Side-chain replacements in a nanobody against a HicB-like antitoxin

The surface that the binder covers combines a helical face, short strands and their neighbouring loops. It belongs to a HicB-like antitoxin domain-containing protein from Bacillota, and the sequence used may be a single domain. None of these binders has been made or assayed, so all structures and binding effects are predictions.

Target sequence: MKTLSDYMKMNYRMEIVEDAEEGGFVVSFPELSGCLTCGDTKEKAIVNAIDAKRAWFEAALEAGMEINIPGAPSKDI

Starting nanobody sequence: EVQLVESGGGLVQAGDSLRLSCTASGRTRDIFMMAWFRQAPGKEREFVSVIRWSGGSTDYADSVRGRFSISADSAKNTVYLQMNSLKPEDTAVYYCAVGTFFGGELSRKAALYQHWGQGTQVTVSS

Modelled complex:
Amino acid sequence: MKTLSDYMKMNYRMEIVEDAEEGGFVVSFPELSGCLTCGDTKEKAIVNAIDAKRAWFEAALEAGMEINIPGAPSKDI
Amino acid sequence: EVQLVESGGGLVQAGDSLRLSCTASGRTRDIFMMAWFRQAPGKEREFVSVIRWSGGSTDYADSVRGRFSISADSAKNTVYLQMNSLKPEDTAVYYCAVGTFFGGELSRKAALYQHWGQGTQVTVSS
Repeated sequence: MKTLSDYMKMNYRMEIVEDAEEGGFVVSFPELSGCLTCGDTKEKAIVNAIDAKRAWFEAALEAGMEINIPGAPSKDI
Repeated sequence: EVQLVESGGGLVQAGDSLRLSCTASGRTRDIFMMAWFRQAPGKEREFVSVIRWSGGSTDYADSVRGRFSISADSAKNTVYLQMNSLKPEDTAVYYCAVGTFFGGELSRKAALYQHWGQGTQVTVSS
């Protein structure tokens, strides 16, 4: 069984997009469905994203959700 | 899919209290934030209040802080907005919204809320 600590050590991709309509930045982890946040600056948005990732794993583990493994190809080639 | 149903709106007099309810149904395990927004005639939609589903952190617009209180009953998948000391300026359609974002600060940014209710009318007469 993987724990919160195990998942937090894995390298999930992060995407940062400027919000032209309301300003600031939206950060998401595409491999973690629904894991996103925002911040007024890129730096603040990244800090918030780390907290969002931790909270996402806590919720997913409590709910028994399947959690993707980052960067691992489905084919063991 | 998440569906939201607001209730509890109505016509009241200034100084009265009113409690709104928003019940979520469908795939609710993805809900992490529930918020209230409002839109008065001829005005843009504005943030009112938000509660984090787990942990219970809250935030309020300055115009309602100290008068409105948000709470949740996770067993019933319901969020409440207790509105005290109502003013004519509080007249609006009130919308319940849910977001699936995690961590960081609570957000007033409408773009982070994926599901919205149909709204309930609150009218405050003097």

Numbering is sequential along each chain, not by an antibody scheme. Replacements are always in the binder and are compared with the baseline, the best design so far. The starting nanobody cannot be placed reliably on the target.

Trial 1. R29Y/A110R is predicted to help binding and becomes the baseline. The binder now takes a defined position, with Tyr29 of CDR1 against the target's Ala63 and Met65. In CDR3, Arg110 forms a salt bridge with target Glu21 and lies along Glu22, hydrogen-bonding to it through the backbone. An aromatic ring suits the nonpolar patch and a positive charge the acidic loop, so either replacement may contribute.

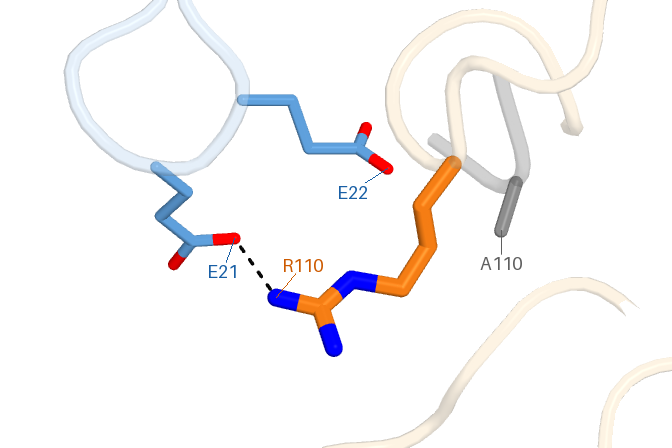
A110R beside target Glu21 and Glu22, with the old side chain gray, the new one orange and target residues blue. These views use one predicted model apiece and draw its polar contacts as dashes; the text counts only contacts that most of the models share.

Trial 2. T100M/R108H leaves the modelled grip about as it was, and the baseline stays. In CDR3, Met100 trades the threonine's hydrogen bond to the target's Gly34 backbone for packing against that residue, which may compensate. Position 108 only grazes target Glu22 with either side chain.

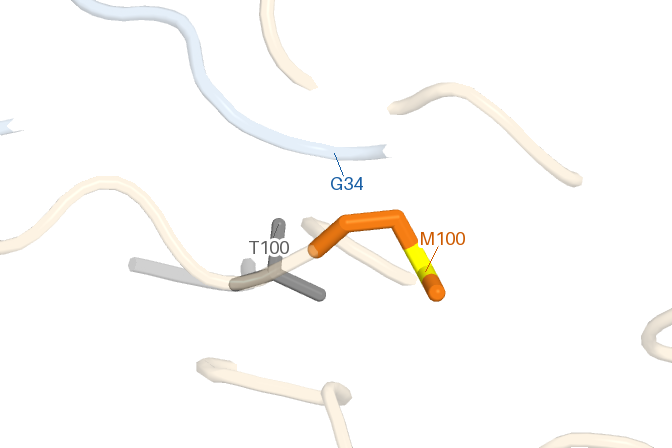
T100M beside target Gly34.

Trial 3. With R27K/L112S, the predicted outcome is a decline, and the pair is dropped. The binder's placement becomes uncertain. Baseline Leu112 rests on the target's Leu36, Thr37 and Cys38, whereas Arg27 only brushes Met65. Exchanging that nonpolar CDR3 side chain for a small polar one is the likelier cause.

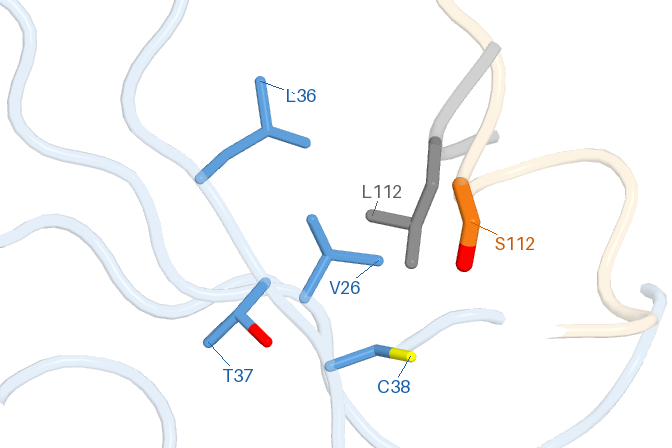
L112S with target Val26, Leu36, Thr37 and Cys38.

Trial 4. The K109A/A111H variant is predicted to bind far less tightly and is discarded. No reliable complex emerges. Baseline Lys109 pairs with target Asp19, hydrogen-bonds to the Gly23 backbone and lies against Cys38, and alanine has neither its charge nor its reach. Ala111 sits just off target Asp19, Glu22, Val26 and Leu36, where histidine may be too bulky.

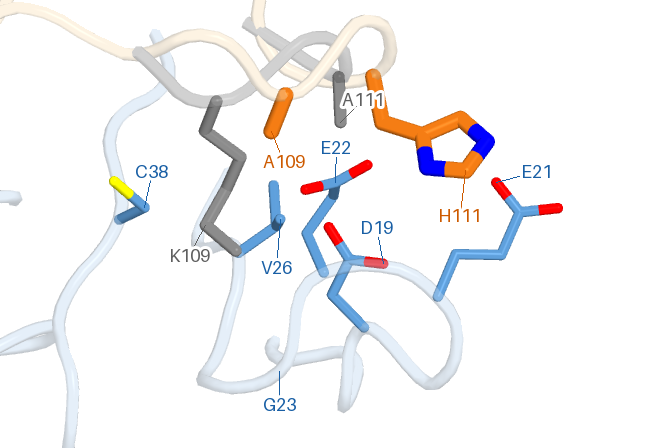
K109A/A111H near target Asp19, Glu22, Gly23, Val26 and Cys38.

Trial 5. R27P/Y29H seems to matter little for predicted binding and is not adopted. Pro27 gives up a marginal contact with target Met65, and His29 meets Ala63 and Met65 more lightly than tyrosine does. This baseline apparently tolerates a smaller ring at 29 and the loss of Arg27, which points further toward Leu112 in trial 3.

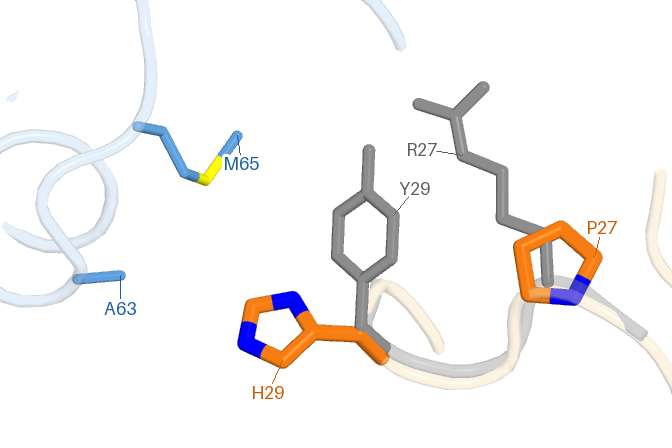
R27P/Y29H near target Ala63 and Met65, with the old binder laid onto the new pose.

Trial 6. K109H/R110Y greatly loosens the modelled grip, so the baseline stands. The binder has no dependable position. Both side chains that form salt bridges, to target Asp19 and Glu21, give way to largely neutral rings, probably a poor match for this acidic surface.

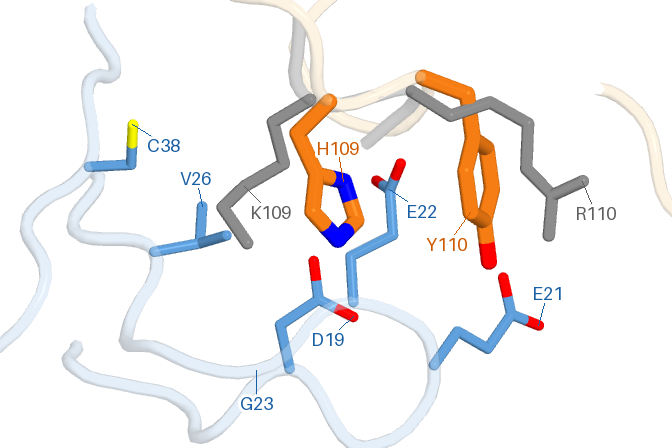
K109H/R110Y near target Asp19, Glu21 and Glu22, with the variant laid onto the earlier design's pose.

Trial 7. For F101Y/L106V/Q114Y, the computed outcome is an improvement, and all three CDR3 replacements are carried forward. Phe101 contacts target Trp56, whereas Tyr101 lies across Asp51, Ala52 and Ala55. Tyr114 keeps the glutamine's contact with target Leu36 and adds Gly34, while position 106 has no lasting contact in either form. Elsewhere, binder Arg27 gains a hydrogen bond to Ser33, Tyr29 reaches Ala60 and Phe32 reaches Ala55, although Leu112 leaves Leu36. Broader aromatic coverage of small target residues may explain the gain, but no replacement is isolated.

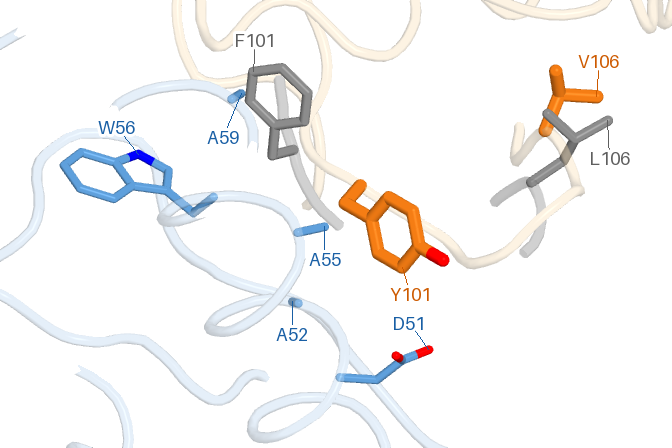
F101Y/L106V with target Asp51, Ala52, Ala55, Trp56 and Ala59.

Trial 8. The Y29W/F32L variant is expected to bind less tightly than the new baseline and is set aside. Tyr29 covers the target's Trp56, Ala59, Ala60, Ala63 and Met65; tryptophan, though larger, misses Ala63. Leu32 loses the phenylalanine's contact with target Ala55. Binder Thr100 also loses a hydrogen bond to the Leu36 backbone and Phe102 leaves Cys38, suggesting that changes in CDR1 affect how CDR3 sits.

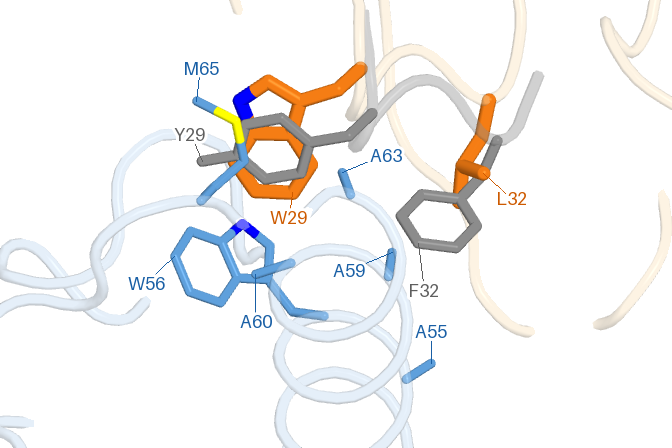
Y29W/F32L against target Ala55, Trp56, Ala59, Ala60, Ala63 and Met65.

Trial 9. Y29R/F102L appears to hurt predicted binding and is not kept. Of the target's nonpolar patch, Arg29 retains only Ala63. Leu102 gives up target Cys38 and merely skims Thr37. Binder Asp30 picks up Met65 and Phe32 moves from Ala55 to Ala59, but these contacts apparently do not make up for the lost rings and the broken Arg27 bond to Ser33.

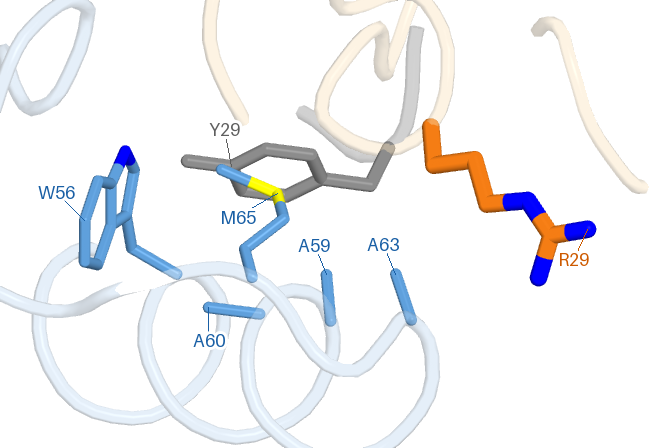
Y29R against target Trp56, Ala59, Ala60, Ala63 and Met65.

Trial 10. T100V/Y114S loosens the predicted grip, leaving the baseline in place. Valine resembles threonine in shape but lacks its hydroxyl, and the hydrogen bonds to the backbone of target Gly34 and Leu36 disappear. Ser114 scarcely reaches those same residues, which the tyrosine covers. Binder Tyr101 also leaves Asp51, and Lys109 and Ala111 lose contacts with Glu22.

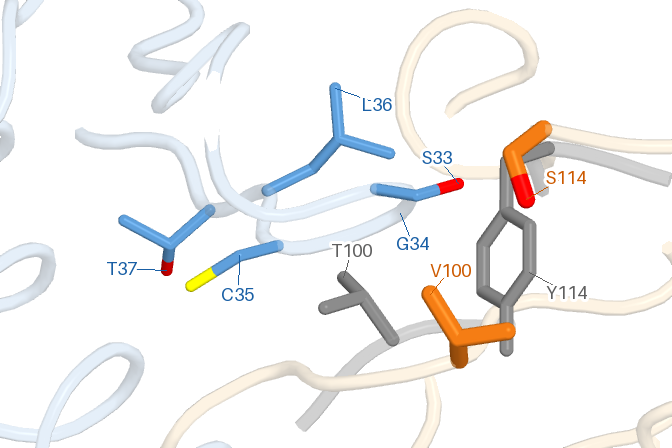
T100V/Y114S along target Ser33 to Thr37.

Trial 11. R27H/T100V brings a decline in computed binding and is dropped. His27 loses the hydrogen bond to target Ser33, and Val100 touches Gly34 and Leu36 without bonding to them. The binder shifts, losing contacts with target Asp51, Ala55 and Ala60 while gaining others, and its Glu44 approaches the like-charged Glu21. A second decline with valine suggests that the Thr100 hydroxyl is useful in this baseline.

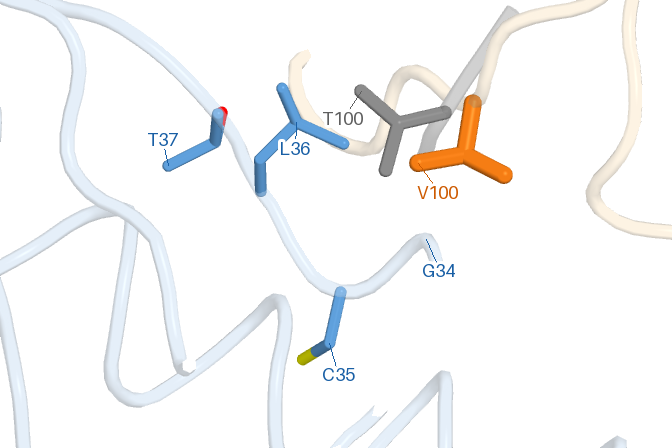
T100V along target Gly34 to Thr37.

Trial 12. The G103Y/K109H variant is modelled as binding far less tightly and is discarded. Its position is unresolved. Histidine again displaces the lysine that pairs with target Asp19. Binder Gly103 lies just off target Asp51, so a tyrosine there may also crowd the helix.

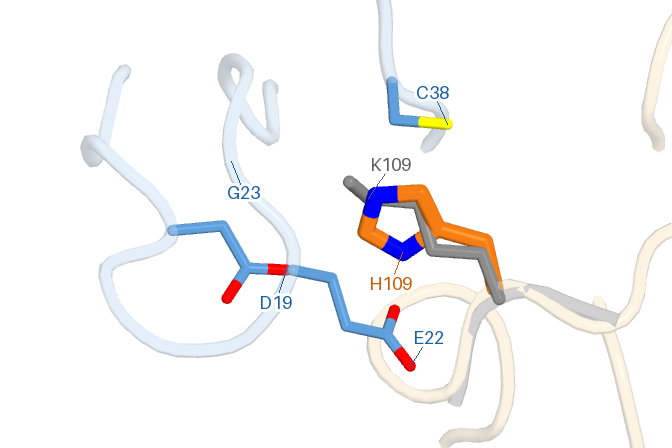
K109H near target Asp19, Glu22, Gly23 and Cys38.

Trial 13. Y101N/K109R/Y114R is predicted to hurt binding, and the baseline is retained. Arg109 preserves the lysine's contacts, including the salt bridge to target Asp19. Asn101 abandons the target helix to hydrogen-bond with Thr37, and Arg114 keeps Leu36 but not Gly34. The binder shifts, and CDR1 loses contacts with Ser33, Ala55 and Ala60. Removal of the tyrosines is the more plausible cause.

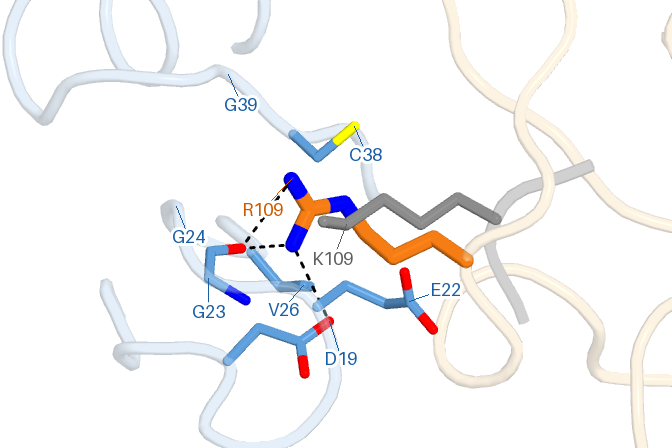
K109R near target Asp19, Glu22, Gly23 and Cys38.

Trial 14. F32S/K109Y sharply weakens the modelled grip and is not adopted. The complex is no longer well defined. Ser32 removes the ring that meets target Ala55, and Tyr109 cannot form a salt bridge with Asp19. Every variant so far without lysine or arginine at 109 fares much worse, though each carries another replacement.

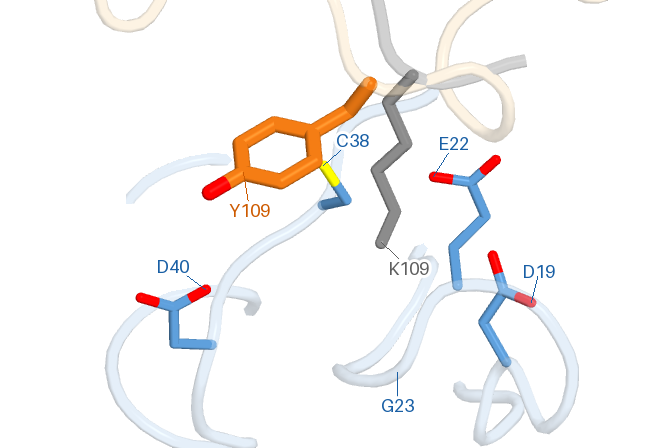
K109Y near target Asp19, Glu22, Gly23, Cys38 and Asp40.

Trial 15. For F32I/R108H/R110I, the predicted outcome is a steep decline, and the baseline stays. No trustworthy placement remains. R108H is tolerated in trial 2, so suspicion falls on losing the Phe32 ring at target Ala55, or on putting nonpolar isoleucine where Arg110 lies against acidic Glu22.

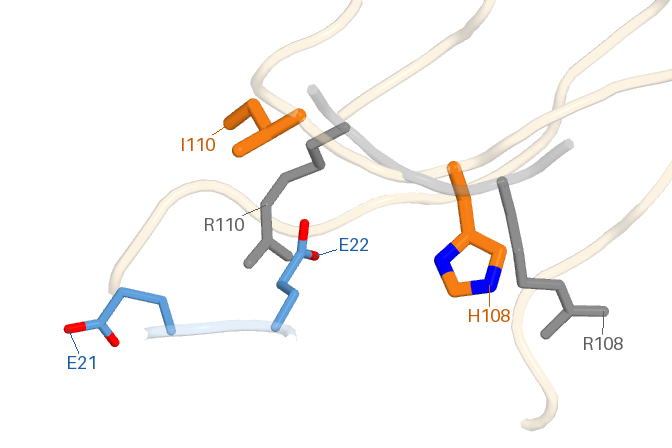
R108H/R110I beside target Glu21 and Glu22.

Trial 16. The Y29S/A111H variant is expected to bind far less tightly and is set aside. The binder cannot be positioned with confidence. Serine is too small to span the target patch from Trp56 to Met65. Ala111 is close enough to target Glu22 for a backbone hydrogen bond, so histidine may again lack room.

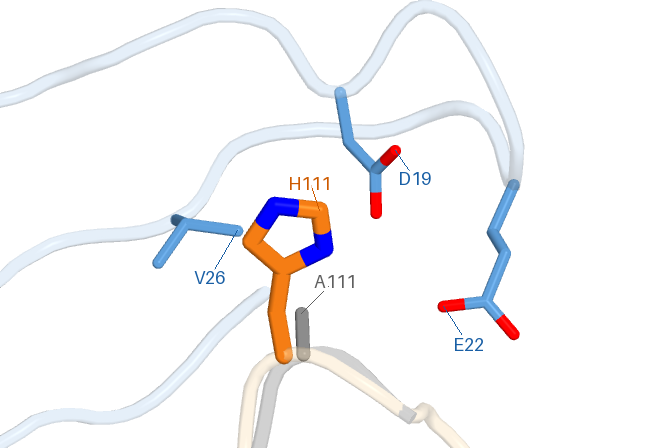
A111H near target Asp19, Glu22 and Val26.

Trial 17. D30N/K109R is predicted to help binding greatly and becomes the baseline. Asp30 only brushes target Ser33, Gly34 and Trp56, whereas neutral Asn30 hydrogen-bonds to the Ser33 backbone and rests against Trp56. Arg109 keeps the lysine's contacts, and its broad guanidinium group bridges target Asp40 as well as Asp19. K109R also occurs in trial 13, without the Asp40 bridge, so its value may depend on the rest of the binder. The two contributions cannot be separated.

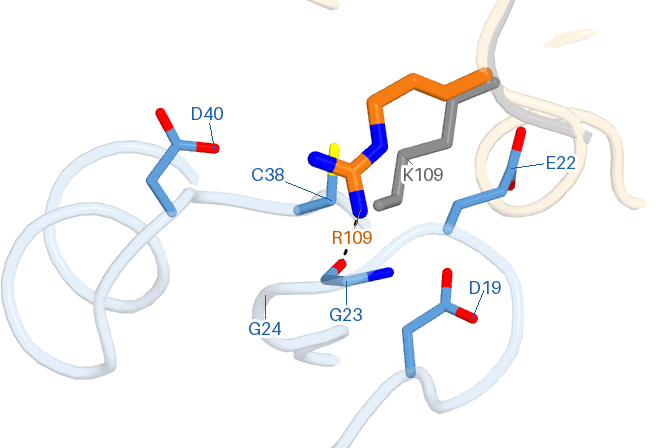
K109R with target Asp19, Glu22, Gly23, Cys38 and Asp40.

Trial 18. T100N/E105D markedly loosens the computed grip and is not kept. Asn100 retains the hydrogen bond to the target's Gly34 backbone but not the one to Leu36, and binder Arg109 loses contact with Glu22. Position 105 stays clear of the target in both forms. These modest changes do not fully explain so large a drop.

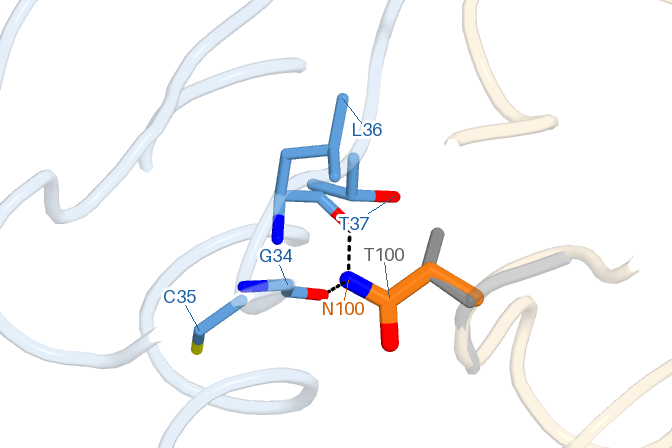
T100N along target Gly34 to Thr37.

The best design overall is that of trial 17, carrying R29Y/D30N/F101Y/L106V/K109R/A110R/Q114Y. It is predicted to bind far better than the start, with moderate confidence in the modelled interface.

Final nanobody sequence: EVQLVESGGGLVQAGDSLRLSCTASGRTYNIFMMAWFRQAPGKEREFVSVIRWSGGSTDYADSVRGRFSISADSAKNTVYLQMNSLKPEDTAVYYCAVGTYFGGEVSRRRALYYHWGQGTQVTVSS

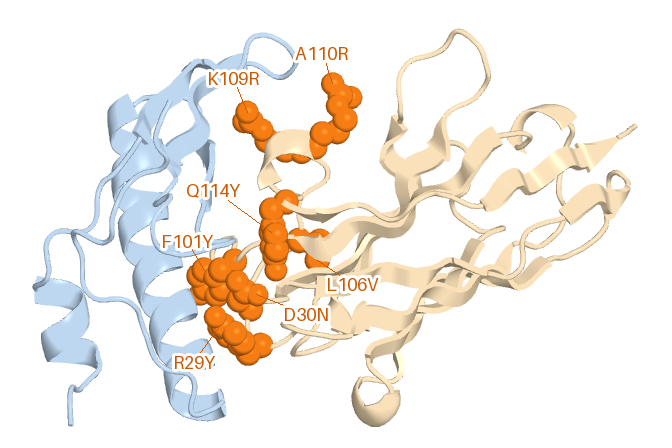
The final complex, with the target pale blue, the binder pale orange and side chains that differ from the start as orange spheres.

The predictions favor a binder that meets three parts of this target, although the evidence comes entirely from combined replacements. At the acidic region, they favor long, positively charged side chains, with binder Arg109 reaching Asp19 and Asp40 and Arg110 reaching Glu21, beside a small Ala111. On the alanine-rich helix, they favor the binder's aromatic Tyr29, Phe32 and Tyr101. Along target Ser33 to Cys38, they favor hydrogen bonds from binder Arg27, Asn30 and Thr100, together with packing from Phe102, Leu112 and Tyr114. The changes to avoid, on the same predictions, are loss of positive charge at 109 or 110, added bulk at 111, valine or asparagine at 100, and small or nonaromatic substitutes for the interface rings.